The binder covered a surface of the target, a DUF4258 domain-containing protein from the Patescibacteria group, made up of a helix rich in basic residues, strands bearing aliphatic side chains, and loops that included an aromatic N-terminal segment. All structures and outcomes, including whether binding rose or fell, were computational predictions and were not measured experimentally.

Target sequence: MFVFYRKKGKRRSKALNLRWHTKKRIFERYGIILNRNLLNEIKKKIKTGNADFLKRHSLRVKEIEVLVEAKNVRLLYDANRHEVITCLPPRRFSRNKPRV

Starting minibinder sequence: MSFEEQLERLRKEKGLSPEEQFKEFLRLIAKNAISEYGITDKDDVFDYIILFVIRHPLGNLDTAIDELLDMPYDEIKEIIEEAMEEVKEANQ

Backbone model:
Amino acid sequence: MFVFYRKKGKRRSKALNLRWHTKKRIFERYGIILNRNLLNEIKKKIKTGNADFLKRHSLRVKEIEVLVEAKNVRLLYDANRHEVITCLPPRRFSRNKPRV
Amino acid sequence: MSFEEQLERLRKEKGLSPEEQFKEFLRLIAKNAISEYGITDKDDVFDYIILFVIRHPLGNLDTAIDELLDMPYDEIKEIIEEAMEEVKEANQ
Repeated sequence: MFVFYRKKGKRRSKALNLRWHTKKRIFERYGIILNRNLLNEIKKKIKTGNADFLKRHSLRVKEIEVLVEAKNVRLLYDANRHEVITCLPPRRFSRNKPRV
Repeated sequence: MSFEEQLERLRKEKGLSPEEQFKEFLRLIAKNAISEYGITDKDDVFDYIILFVIRHPLGNLDTAIDELLDMPYDEIKEIIEEAMEEVKEANQ
């Protein structure tokens, strides 16, 4: 069992670098320019259930799909921090599928 | 030495701080992504690391996830770049 230091993350200032990774990947994979307002809109959709649950990776981390600018964007979401961790490539058949 | 054997040796190593151990853990994962799965893009290696950490049955999984998410991105990039260089040298 590995021993990892937990208290280092208390300040949260370094989480901004992870948002940079997400911004880069969402543009590369979906052509979407992710700004703060759009990120907050995505998080609100997730919290209000306006998203498709795809898979639970753990009790904490979920794979979900959110409709963003007419595209089904696949994301890893950390339910503990309420943060988008990264985006994943589109599923083969999920592009532009309307939400029922 | 297999990836699993490298992880087990790292787990038993006594001379590392928790921070040093976690960085070495990430480095081994990055090397595995590159050497075993042929991943060549740094951002794809990072996505592989993220998926590995969130799915791997580590002792305190929430602690490992928090440590990864709190690590400065530049530090993660350096680890990945070092892993890429090490695999490149080993293939020569």

Each variant was made from the current lead, initially the starting design, and compared with it. Residues belong to the binder unless identified as the target's.

Variant 1 combined I54A in helix 3 with D66W in helix 4. Ile54 had rested against target His57 and Val61, while Asp66 formed salt bridges with target Arg6, Arg60 and Arg81. The calculation disfavored the pair. Ala54 kept its neighbors and Trp66 lay against target Arg60 and Asn80, but this packing probably could not replace the lost charge pairing.

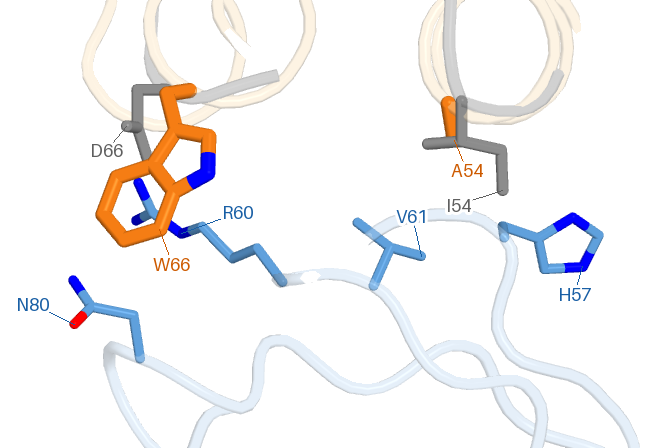
D66W and I54A near target His57, Arg60, Val61 and Asn80, with the old binder overlaid on the new pose (old side chains gray, new ones orange, target residues blue). Here and below, any dashes link polar atoms that lie close in one sampled model; some don't hold up in repeat predictions, and the text doesn't count them.

Variant 2 carried I50F and D66Q, altering a helix 3 contact with target Ile85 and Thr86 and the same arginine-bound aspartate. It was predicted to be severely damaging. No reliable binding arrangement emerged, so contacts could not explain the result.

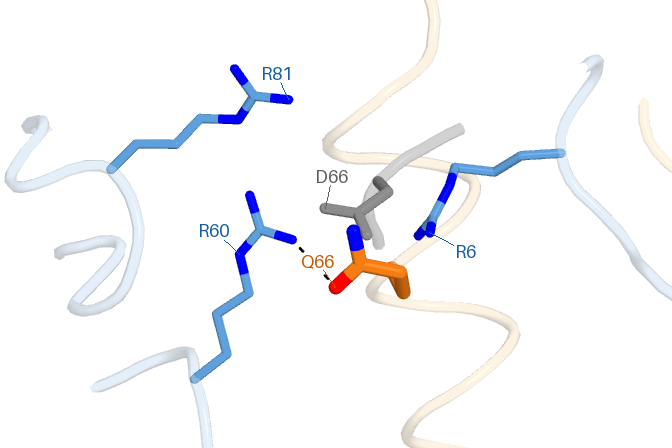
D66Q with target Arg6, Arg60 and Arg81.

In variant 3, L51V and L69D replaced leucines that touched target Leu76 (from helix 3) and target Leu18 and Arg81 (from helix 4). This variant was disfavored by the calculation. Val51 scarcely reached its partner. Asp69 paired with target Arg81 and hydrogen-bonded to target Asn17 and Leu18, but the binder shifted and lost contacts with target Phe2, which may have outweighed these gains.

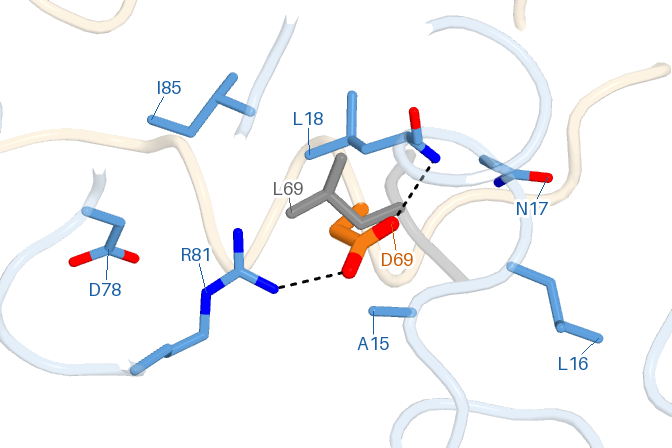
L69D among target Asn17, Leu18, Asp78 and Arg81.

Variant 4 introduced E19K, D66S and L69E. Glu19 in helix 2 had no stable partner, whereas Asp66 and Leu69 both met target Arg81. The set was predicted to be damaging. Glu69 formed a salt bridge to that arginine, but Ser66 made no lasting contact, and the binder moved, loosening helix 1 from the target's N-terminus. An acid at 69 apparently did not substitute for one at 66.

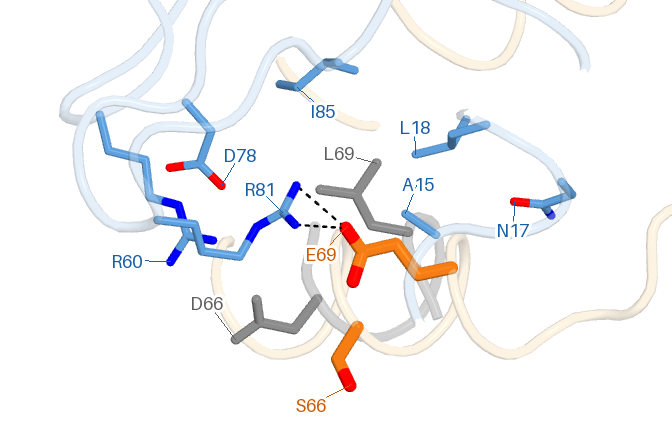
L69E and D66S near target Ala15, Leu18, Arg60 and Arg81.

Variant 5 comprised Q21E, F46L and I65L, in helices 2, 3 and 4. The original residues touched target Phe2, His21 and Arg60, respectively. The calculation favored this variant, and it became the current lead. Glu21 hydrogen-bonded to the backbone of target Val3 and Phe4, Leu46 reached target Leu18 as well as His21, and Leu65 stayed against target Arg60. A carboxylate accepts hydrogen bonds well from backbone amides and may have secured the N-terminal segment, although no mutation was tested alone.

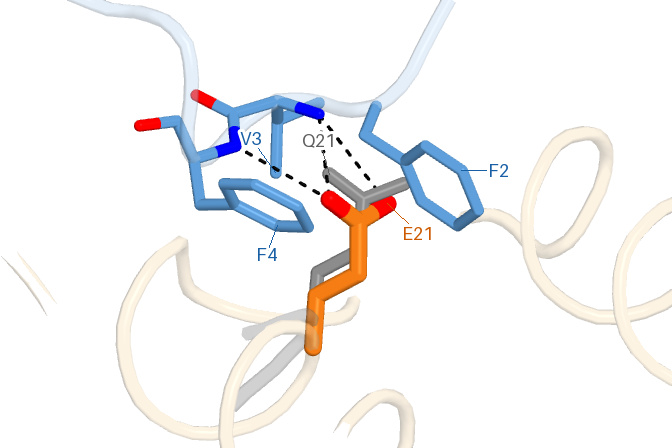
Q21E beside target Phe2, Val3 and Phe4.

Variant 6 made the mutations L51D, L65T and E67A. Leu51 had faced target Leu76, Leu65 touched target Arg60, and Glu67 in helix 4 paired with target Lys8. The predicted effect was damaging. Asp51 only grazed target His57, Thr65 retained its neighbor, and Ala67 disengaged. Placing a charge by a hydrophobic patch and removing a salt bridge were both plausible costs.

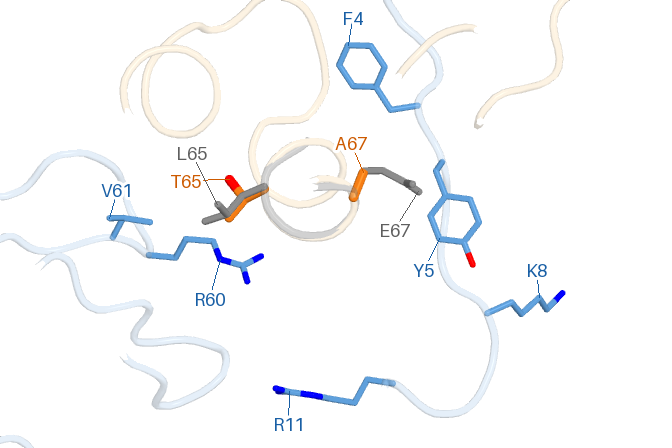
E67A and L65T near target Lys8, Arg60 and Val61.

Variant 7 changed two loops through D62G and M71F. Asp62 had held target Arg60 by a salt bridge and a backbone hydrogen bond, and Met71 lightly touched target Asn17. The pair was predicted to be tolerated, with no clear change, and was not retained. Gly62 largely released the arginine, while Phe71 made a backbone hydrogen bond to target Asn17. Either the lost interactions mattered little or the effects offset each other.

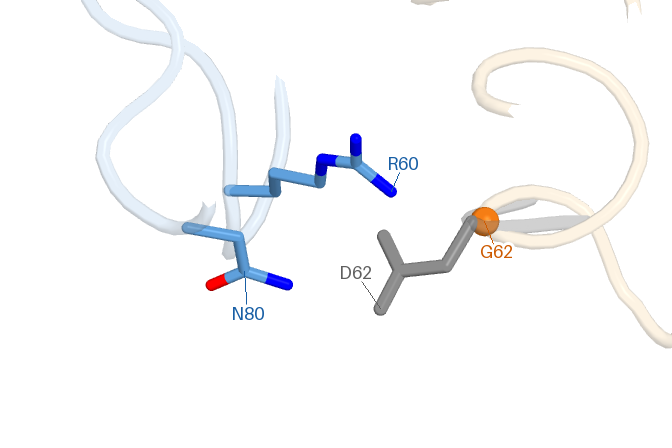
D62G beside target Arg60 and Asn80.

Variant 8 paired R55S with D70W. Arg55 in helix 3 had leaned on target His57, while Asp70 in helix 4 bridged to target Arg11 and Arg81 and made a backbone hydrogen bond to target Asn17. The calculation strongly disfavored it. Ser55 kept only a marginal contact, and Trp70 lay against target Arg6 and Arg11 without balancing their charge, a likely contributor to the decline.

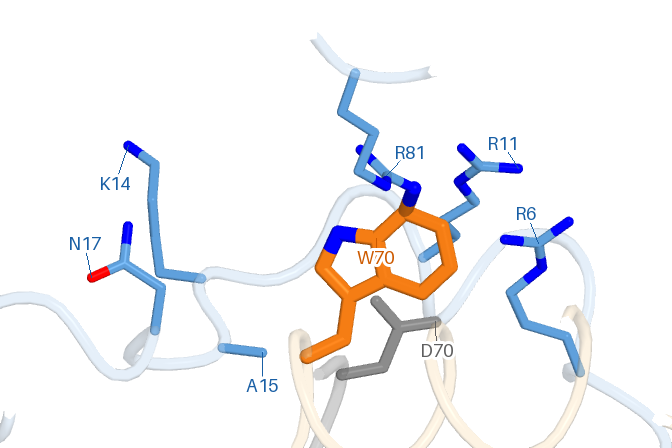
D70W among target Arg6, Arg11, Asn17 and Arg81.

Variant 9 contained Y37E, L46Y and N60S. Tyr37 in helix 2 had no steady partner, Leu46 touched target Leu18 and His21, and loop residue Asn60 brushed target Tyr5. These mutations were predicted to be tolerated without benefit, leaving the current lead in place. Tyr46 kept only the histidine contact, and Glu37 and Ser60 had no lasting partners. Position 46 thus seemed to accept some variety in shape.

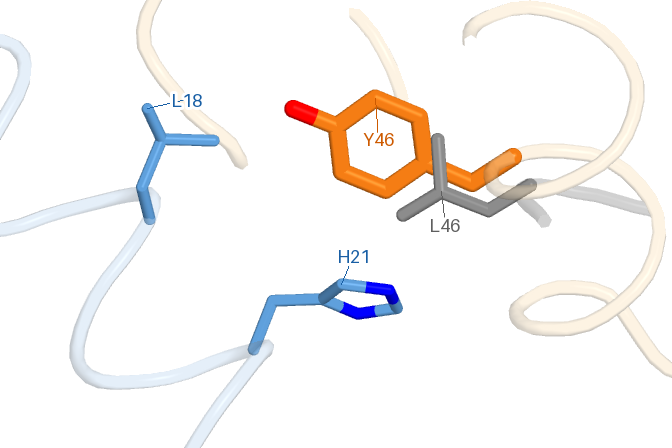
L46Y with target Leu18 and His21.

Variant 10 introduced Y48L, I54P and Y73H. Tyr48 had no persistent target contact, Ile54 met target His57 and Val61, and Tyr73 in helix 5 lay on target Trp20 and His21. The combination was predicted to be highly damaging. Pro54 and His73 each lost contact with the neighboring target histidine, and proline, lacking an amide hydrogen, may also have distorted helix 3.

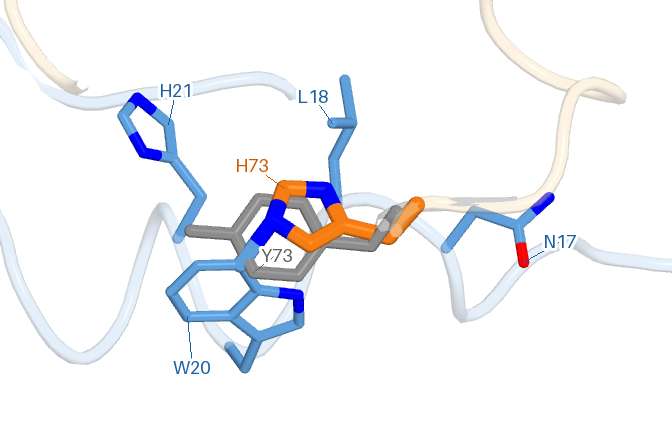
Y73H near target Asn17, Leu18, Trp20 and His21.

Variant 11 revisited D62G and M71F, beside target Arg60 and Asn17, and added L69Q at a leucine resting on target Arg81. Predicted to be advantageous, it became the current lead with all three mutations. Gln69 preserved the arginine contact and hydrogen-bonded to target Asp78, while Gly62 and Phe71 touched the target only lightly. Because the loop pair alone had been neutral, L69Q probably supplied the gain in this background. Its amide could donate a hydrogen bond to the target aspartate, which the acids tried earlier would tend to repel.

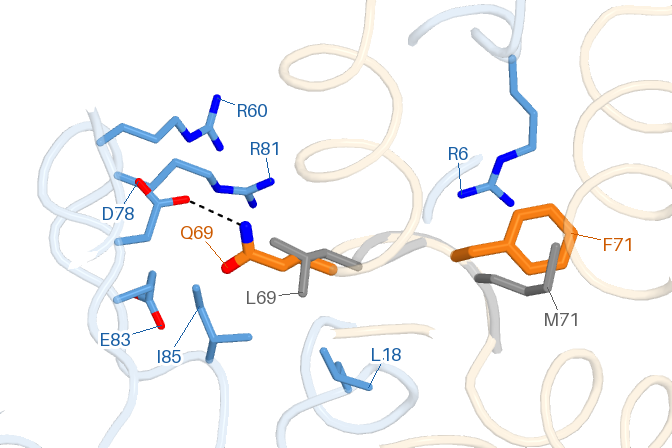
L69Q and M71F with target Leu18, Arg60, Asp78 and Arg81.

In variant 12, I54M, L65A and E67R altered residues that respectively touched target His57 and Val61, lay against target Arg60 and Ile85, and now paired with target Arg6. It was strongly disfavored by the calculation. Met54 exchanged target His57 for Ile85, Ala65 hardly reached the target, and Arg67 found no stable partner. Reduced packing and charge reversal beside a basic loop could both have contributed.

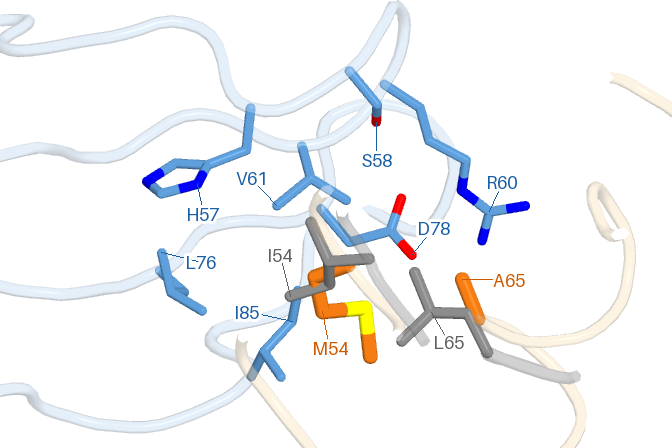
I54M and L65A near target His57, Arg60, Val61 and Ile85.

Variant 13 shortened three side chains through D44S, E67D and Q69N. Asp44 in helix 3 and Glu67 had formed salt bridges with target Arg25 and Arg6, respectively, and Gln69 bonded to target Asp78. Together the mutations were predicted to be markedly damaging. Both salt bridges disappeared, and Asn69 instead made a backbone hydrogen bond to target Asn17, suggesting that reach mattered even when the functional group was conserved.

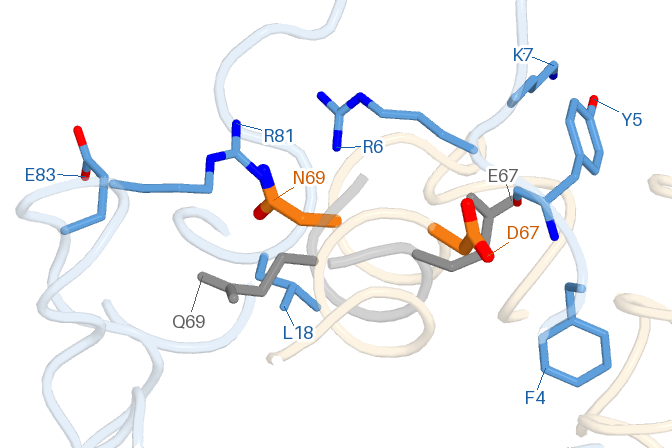
Q69N and E67D near target Phe4, Tyr5, Arg6 and Arg81.

Variant 14 combined D43Y, I50Y and E67K. Asp43 in helix 3 had paired with target Lys24 despite lying near target Glu28, Ile50 touched target Leu18 and Thr86, and Glu67 bridged to target Arg6. The calculation heavily disfavored this set. Tyr43 stayed against the target helix without a salt bridge, Tyr50 met target Ile85, and Lys67 disengaged. The binder shifted and helix 1 lost contacts. As in variant 2, an aromatic ring at 50 may have been too bulky, though the charge changes confounded this reading.

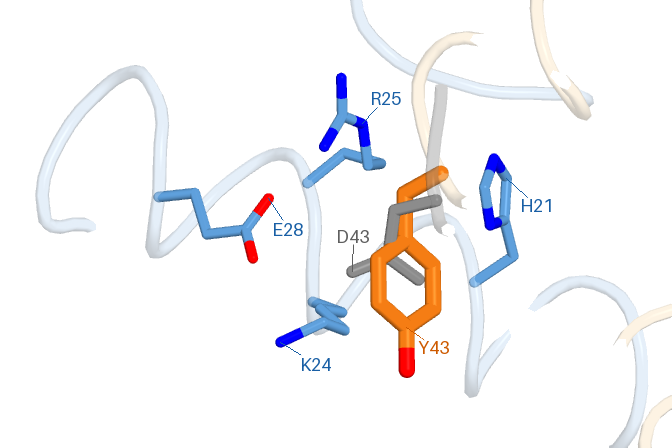
D43Y beside target His21, Lys24, Arg25 and Glu28.

Variant 15 joined D47F to the reversion F71M. Asp47 in helix 3 had hydrogen-bonded to target His21 and bridged target Arg25 and Arg29, whereas Phe71 merely skimmed target Leu16 and Asn17. The variant was predicted to be very damaging. Phe47 turned to target Thr86 and Leu88, and Met71 made a backbone hydrogen bond to target Asn17. Loss of the aspartate's polar network seemed the likelier cause.

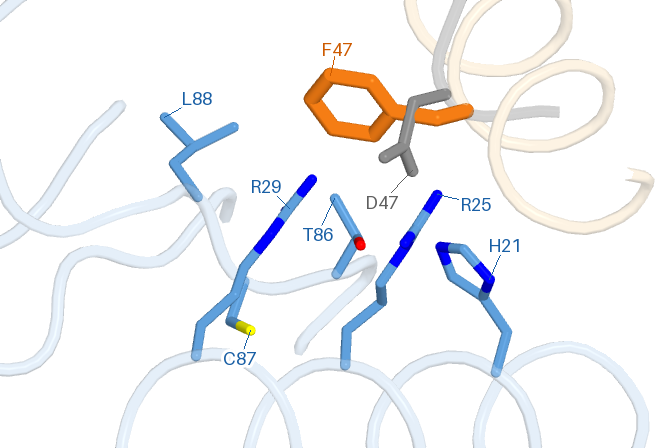
D47F among target His21, Arg25, Arg29, Thr86 and Leu88.

Variant 16 carried R11M and L51W. Binder Arg11 in helix 1 had lain against target Met1 and Phe2, and Leu51 by now only just reached target Leu76. The pair was favored by the calculation and entered the current lead. Met11 kept the phenylalanine contact, while Trp51 spread across target His57, Leu76 and Leu88. The indole plausibly filled a largely hydrophobic patch that valine and aspartate had left open, although removing a positive charge near this basic target may also have helped.

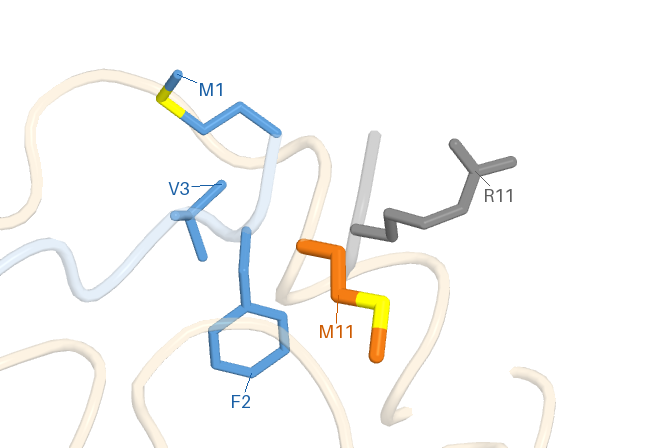
R11M beside target Met1, Phe2 and Val3.

Variant 17 introduced F25M and L65V. Phe25 in helix 2 had nestled against target Phe2 and Phe4, and Leu65 against target Arg60 and Ile85. The calculation disfavored the change. Met25 made no steady contact, Val65 lost target Ile85, and Glu21 and Phe22 no longer packed against target Phe4. The aromatic cluster had probably loosened, and the shorter valine may have added to the cost.

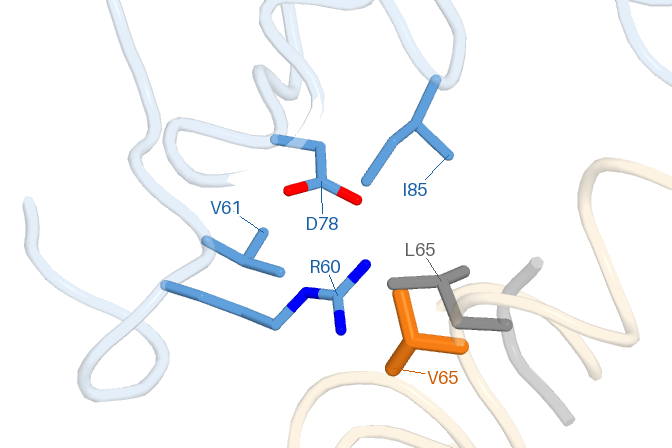
L65V near target Arg60, Val61, Asp78 and Ile85.

The best design overall was variant 16, which carried R11M, Q21E, F46L, L51W, D62G, I65L, L69Q and M71F. The calculation strongly favored it over the starting design and modelled its interface with confidence.

Final sequence: MSFEEQLERLMKEKGLSPEEEFKEFLRLIAKNAISEYGITDKDDVLDYIIWFVIRHPLGNLGTALDELQDFPYDEIKEIIEEAMEEVKEANQ

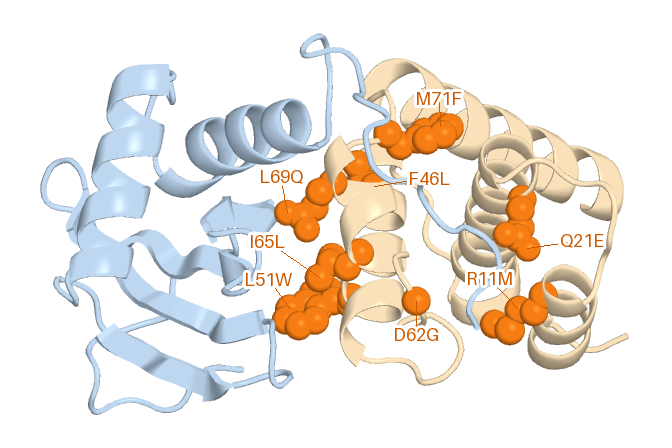
The whole final complex, with the target pale blue, the binder pale orange, and side chains differing from the start shown as orange spheres.

Taken together, the predictions favored a binder that met the target's basic residues with acids and its hydrophobic patches with closely fitting side chains. Asp43, Asp44 and Asp47 faced target Lys24, Arg25 and Arg29, while Asp66, Glu67 and Asp70 engaged the target's loop arginines. Position 69 did best with glutamine, a neutral donor long enough to reach target Asp78. The target's N-terminal segment was held by aromatic Phe22 and Phe25 and by Glu21 as a backbone hydrogen-bond acceptor. Elsewhere, the preferred packing used isoleucine at 50 and 54, tryptophan at 51, leucine at 65 and tyrosine at 73. The predictions argued against removing or reversing the interface acids of helices 3 and 4, and against aromatics at 50, small residues at 51 or 65, proline at 54 and acids at 69. Because mutations were made in groups, most of these single-position preferences remained inferences.